# Binder design against a DUF484 family protein from Haematospirillum

Target sequence: MTPGTRDPVPQPLSPSDVELFLKSNPDFLMERPELMASLLPDRDLGAGVVDFQARALKALRTEADELRAGAREVIHTARENMSLQNATHQAVVALLGAESLQDLMIVLTQDVPMMVHVDLAAMICEPGLPLPFASQITQVPHGQIARLLGDSDVRLRPFCGTGAALYGEASALIRSDALVRLRHSGHPPAVLALASRDTGNFEPGQGTELLVFLATVLDFCLIRWLTRD

Starting binder: SYLERIADEAGNNEDDLLRAYNIVKRERHEVIMGADPAEVGVEEFIELVQTFARVLLELLLRLVQQILRRLQRGRRRRR

Backbone model:
Amino acid sequence: MTPGTRDPVPQPLSPSDVELFLKSNPDFLMERPELMASLLPDRDLGAGVVDFQARALKALRTEADELRAGAREVIHTARENMSLQNATHQAVVALLGAESLQDLMIVLTQDVPMMVHVDLAAMICEPGLPLPFASQITQVPHGQIARLLGDSDVRLRPFCGTGAALYGEASALIRSDALVRLRHSGHPPAVLALASRDTGNFEPGQGTELLVFLATVLDFCLIRWLTRD
Amino acid sequence: SYLERIADEAGNNEDDLLRAYNIVKRERHEVIMGADPAEVGVEEFIELVQTFARVLLELLLRLVQQILRRLQRGRRRRR
Repeated sequence: MTPGTRDPVPQPLSPSDVELFLKSNPDFLMERPELMASLLPDRDLGAGVVDFQARALKALRTEADELRAGAREVIHTARENMSLQNATHQAVVALLGAESLQDLMIVLTQDVPMMVHVDLAAMICEPGLPLPFASQITQVPHGQIARLLGDSDVRLRPFCGTGAALYGEASALIRSDALVRLRHSGHPPAVLALASRDTGNFEPGQGTELLVFLATVLDFCLIRWLTRD
Repeated sequence: SYLERIADEAGNNEDDLLRAYNIVKRERHEVIMGADPAEVGVEEFIELVQTFARVLLELLLRLVQQILRRLQRGRRRRR
């Protein structure tokens, strides 16, 4: 006689009856997790519950790891962009500090490359711009800048072919560059060029606004020194 | 935002613009270098970093314009 409630004990359920019920009600145990845990807490049902919890924890850990890796990439990109912006701003201040047109060309070609971490900074111009001669100031034929840039203000070249003689003797060493149109009214076309001995330093999407800003300041400085007003 | 207020309050005075620029530059450095991948809210961080970049570029452009106006006045002669 089973102790417990005052209710009479009905006929015992056979193992087949229980099996049929569970097969017919597949969600019965899923909806009763405490019952499932109590039936075989140390063995099969406990192992199944632990296995589910272990899989959920692994999935959460994997997702957390992926989110953290994404955050590291965002922070790394922000640090690179901050470094580039700081370098560009230092270069701008240096250009503004030039005391003559000659000094401006020296700052551009000798100081700016060190500040922005490129191998060479150059100015490429078509005839008629009265600049001092320097090794990093290259005169090109009329119309060549239109061929280099087309309608764009900026062109990034992760590979420079051997046919681009824009940097004098240094041309053979240059493998990548960024070309930025100079827009100074009343003067022949010109381009600011930043160049590297390594491929891939000027990939699309990097610092284009900062390069345009640097070129804009260079334009202001050129106008200042070229204007007789 | 706080950063935009700093930029607005600088006006067009060269010394005030430089001071504002240096304050914002220092604060950006601290935020970016202090960021922890385990704790950073990525979208909020991106928005803040973009705001820093925009405000600094604006301040520098205004500063450049004031410096150039000063230098033109010091060099310019009557013709």

All structures and binding effects described here come from computation, not measurement.

## The binder's two contact helices and their connecting loop

The glutamine 72 to isoleucine variant looked, in prediction, like neither a better nor a worse binder than the starting design. Late in the binder's third helix, Gln72 had only grazed target Arg224, and isoleucine found no lasting partner. The start remained the working design.

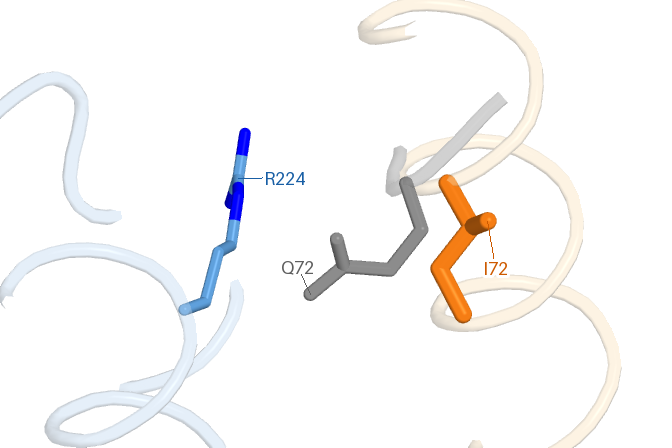
Glutamine 72 to isoleucine near target Arg224, with the old side chain gray, the new one orange and target residues blue. Here and below, any dashes link polar atoms that lie close in one sampled model; the text follows the consensus of the predictions, so the two can differ.

Changing arginine 28 to tyrosine greatly weakened predicted binding. From the second helix, Arg28 had rested against target Met82 and hydrogen-bonded to Gln85 and Asn86. The variant could not be placed reliably; a rigid ring probably cannot reproduce arginine's flexible reach toward those amides.

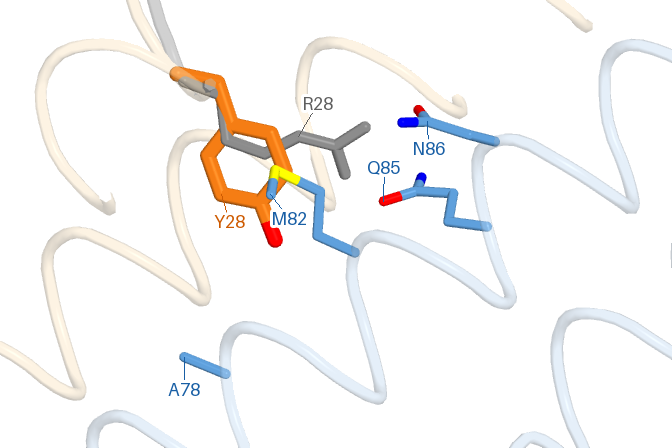
Arginine 28 to tyrosine, overlaid on the earlier pose, with target Met82, Gln85 and Asn86.

Relative to the working design, valine 40 to glycine was predicted to strongly disfavor complex formation. This loop residue had only brushed target Ala71 and Ile75, yet no dependable binding arrangement emerged without it. Such light contacts do not explain the loss; glycine may have loosened the loop.

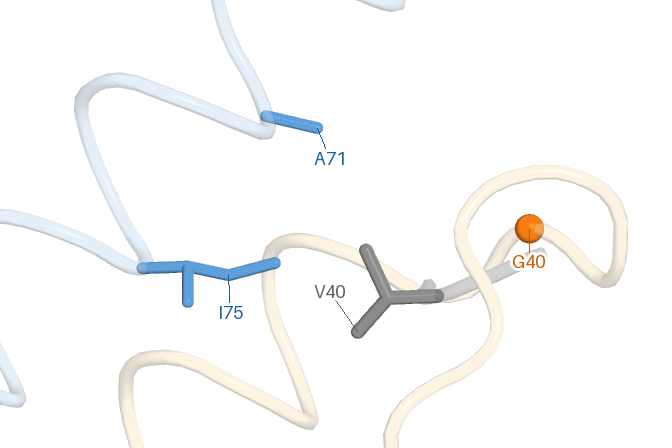
Valine 40 to glycine, overlaid on the earlier pose, with target Ala71 and Ile75.

## Along the binder's third helix

The valine 64 to tryptophan variant was modelled as a worse binder than the working design. Valine had fitted against target Leu96 and Val217, whereas tryptophan met Ala71 and Ile75 in a shifted pose. Binder Leu68 also left target Leu96, and binder Leu71 left target Arg224. The ring was probably too bulky for the original site.

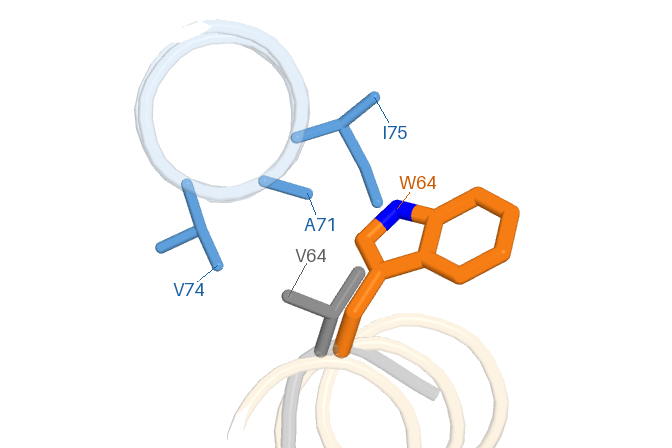
Valine 64 to tryptophan near target Ala71, Val74 and Ile75, with the old binder overlaid on the new pose.

Changing valine 42 to glutamate left predicted binding about as it was. At the start of the helix, glutamate kept valine's contacts with target Ala71 and Val74, adding Gly70 and a hydrogen bond to the Ala71 backbone. The cost of partly burying a charge may have offset these gains.

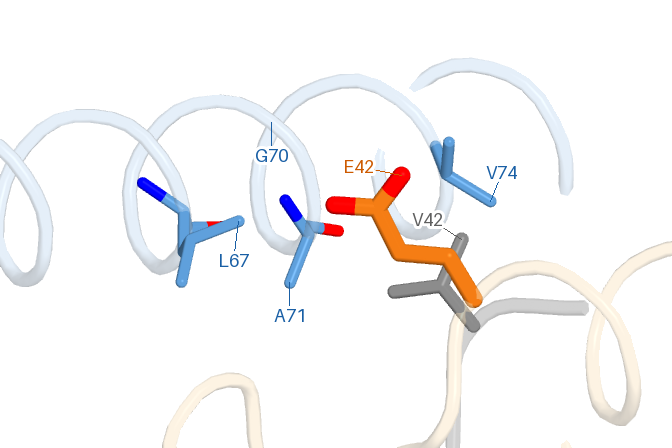
Valine 42 to glutamate beside target Gly70, Ala71 and Val74.

Relative to the working design, leucine 68 to valine seemed to leave modelled complex formation unaffected. The shorter side chain still reached target Phe220 but no longer Leu96, suggesting some tolerance for size here.

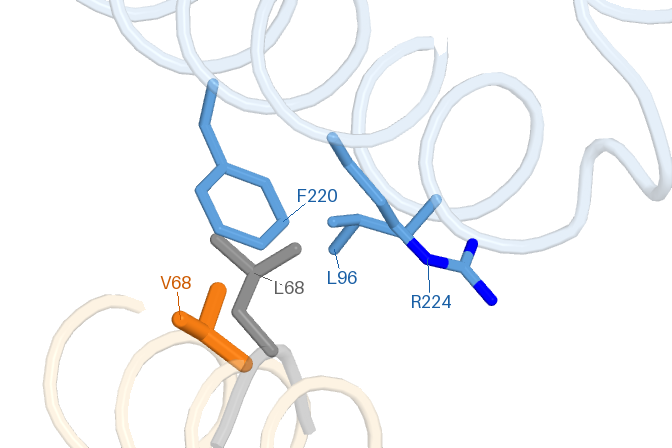
Leucine 68 to valine with target Leu96, Phe220 and Arg224.

The leucine 60 to asparagine variant looked like a far worse binder in prediction. Leucine had lain against target His89 and Phe213; asparagine instead touched Met82 in a different pose. A small polar amide was probably a poor replacement for hydrocarbon against those rings.

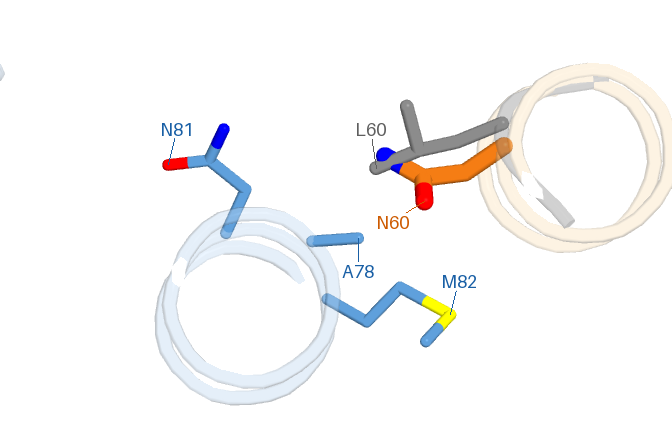
Leucine 60 to asparagine near target Ala78, Asn81 and Met82, with the old binder overlaid on the new pose.

## The polar center and the margins

Changing arginine 28 to leucine sharply weakened computed binding. Leucine merely skimmed target Gln85, giving up arginine's hydrogen bonds and its contact with target Met82. Binder Ile32 and Met33 also lost their backbone hydrogen bonds to target Arg79, suggesting that the binder's arginine helps seat the second helix.

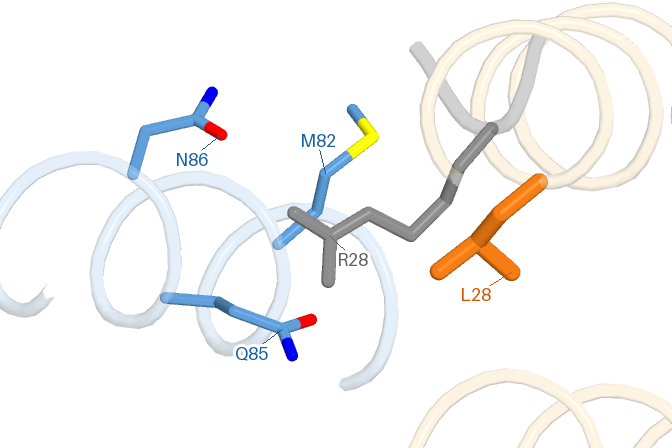
Arginine 28 to leucine with target Met82, Gln85 and Asn86.

Relative to the working design, leucine 56 to phenylalanine was predicted to disfavor complex formation. This third-helix leucine had lightly touched target Gln85 and His89, while phenylalanine packed against His89. The fuller contact does not explain the decline.

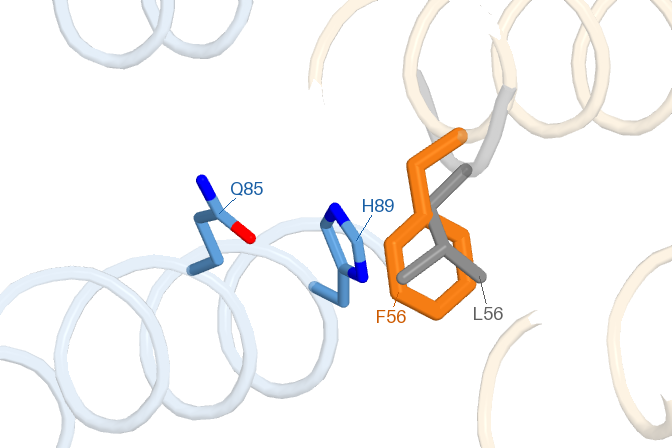
Leucine 56 to phenylalanine beside target Gln85 and His89.

The aspartate 36 to glycine variant was modelled as a much worse binder. Asp36, in the loop, had scarcely reached target Ile75, yet the variant had no convincing placement. As at binder position 40, added flexibility is a likelier cause than lost contact.

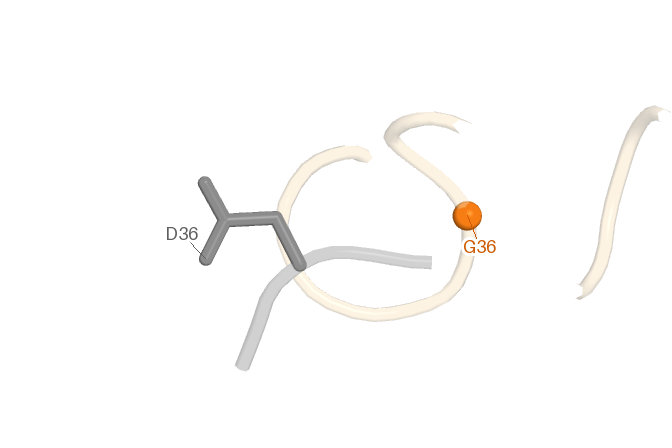
Aspartate 36 to glycine, overlaid on the earlier pose, with no target residue near enough to show.

Changing arginine 77 to lysine left predicted binding essentially unchanged. Neither side chain, at the end of the third helix, engaged the target consistently, and the positive charge was conserved. The working design was still the starting sequence.

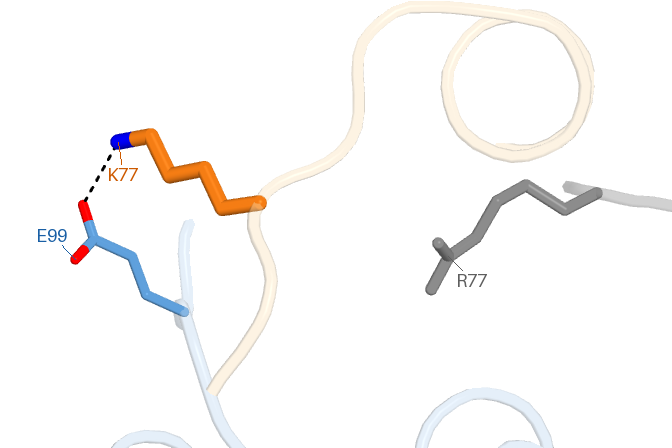
Arginine 77 to lysine and target Glu99, with the old binder overlaid on the new pose.

## The binder's second helix

Relative to the working design, isoleucine 32 to valine was predicted to favor complex formation. Valine preserved the packing against target Ala78, Arg79 and Met82 and the backbone hydrogen bond to Arg79. These unchanged contacts leave the gain unexplained, though the smaller branched side chain may fit more easily. The edit was carried forward.

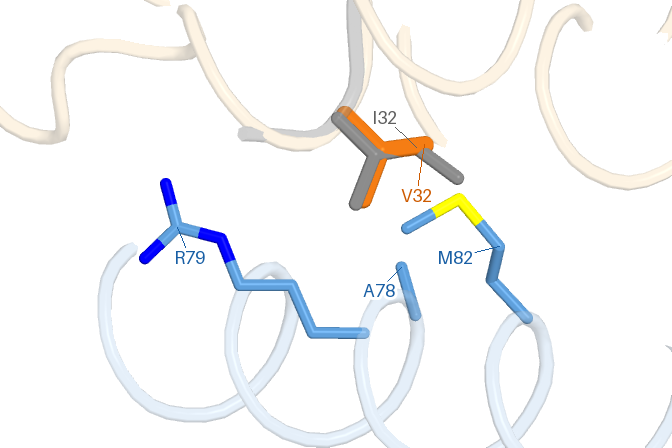
Isoleucine 32 to valine against target Ala78, Arg79 and Met82.

The arginine 28 to tyrosine variant, now carrying Val32, looked in prediction like a far worse binder than the new working design. Arginine had still engaged target Met82, Gln85 and Asn86, and tyrosine again left the binder's position uncertain. The preference for arginine apparently survived the neighboring edit.

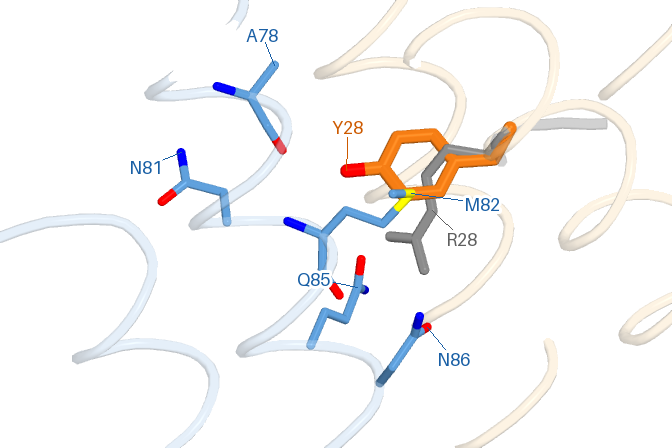
Arginine 28 to tyrosine, overlaid on the earlier pose, with target Asn81, Met82, Gln85 and Asn86.

## The third helix opposite target Gln85

Changing alanine 53 to valine greatly weakened modelled binding. Alanine's backbone had hydrogen-bonded to target Gln85, whereas valine made only glancing contact with Gln85 and Gln206. Its branching probably obstructed the close approach that bond requires.

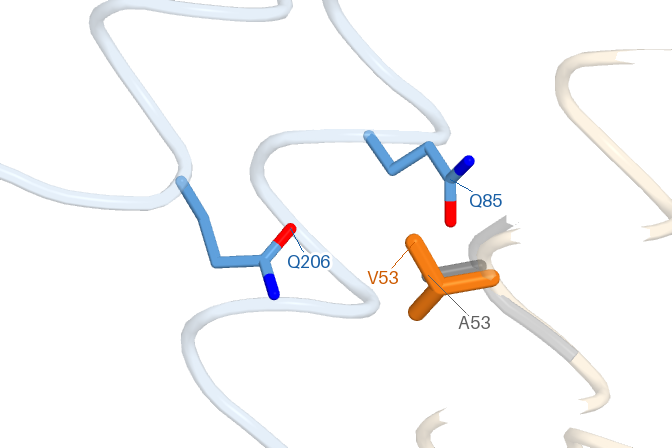
Alanine 53 to valine near target Gln85 and Gln206.

Relative to the working design, leucine 56 to asparagine was predicted to disfavor complex formation. Asparagine kept a faint contact with target Gln85 but not His89, and binder Arg28 lost its hydrogen bond to target Asn86. Since phenylalanine also fared worse, a medium-sized aliphatic residue may best support the surrounding polar contacts.

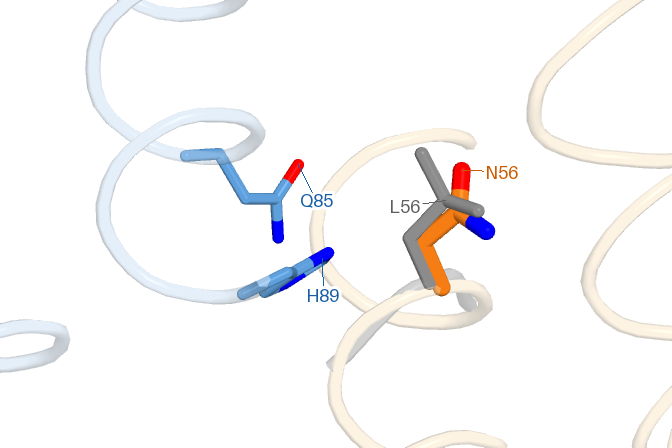
Leucine 56 to asparagine beside target Gln85 and His89.

The leucine 57 to threonine variant was modelled as a better binder than the working design. Leucine had leaned on target Glu209 and Phe213. Threonine retained Phe213 and hydrogen-bonded to target Gln85 and His89, while binder Leu60 gained contact with target Val92. Having both a hydroxyl and a methyl group probably suits this border between polar and nonpolar surfaces. The edit was kept.

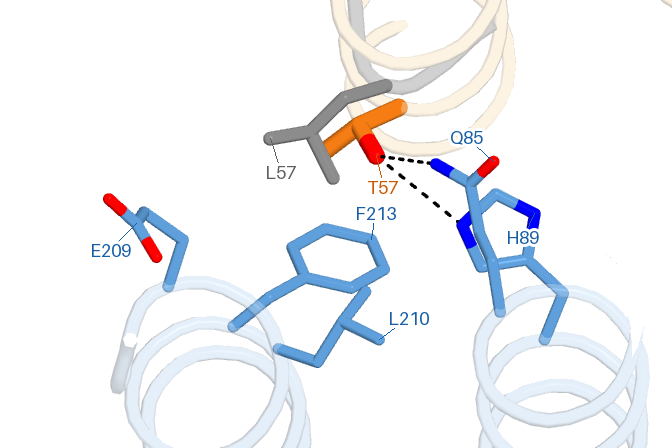
Leucine 57 to threonine with target Gln85, His89, Glu209 and Phe213.

## The whole interface

The best design combined isoleucine 32 to valine with leucine 57 to threonine. It was predicted to bind far better than the start, with a confidently modelled interface.

Final binder: SYLERIADEAGNNEDDLLRAYNIVKRERHEVVMGADPAEVGVEEFIELVQTFARVLTELLLRLVQQILRRLQRGRRRRR

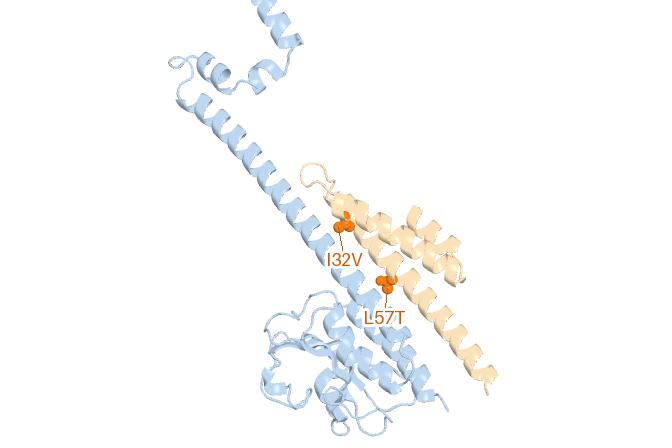
The final complex, with the target pale blue, the binder pale orange and side chains that differ from the start as orange spheres.

The predictions favor a binder that hydrogen-bonds to the target's Gln85, Asn86 and His89. On the binder, that means arginine at 28, a small alanine at 53 and threonine at 57, supported by leucine at 56. Binder Tyr21 also bonded to target His89 but was never varied.

On either side, they favor modestly sized nonpolar residues: binder Val32 against target Ala78 and Met82, binder Leu60 against target His89 and Phe213, and binder Val64 against target Leu96 and Val217. Binder positions 42, 68, 72 and 77 each tolerated the one replacement tried, without benefit.

The predictions argue against tyrosine or leucine at binder position 28, glycine at loop positions 36 and 40, extra bulk at 53, 56 or 64, and asparagine at 56 or 60.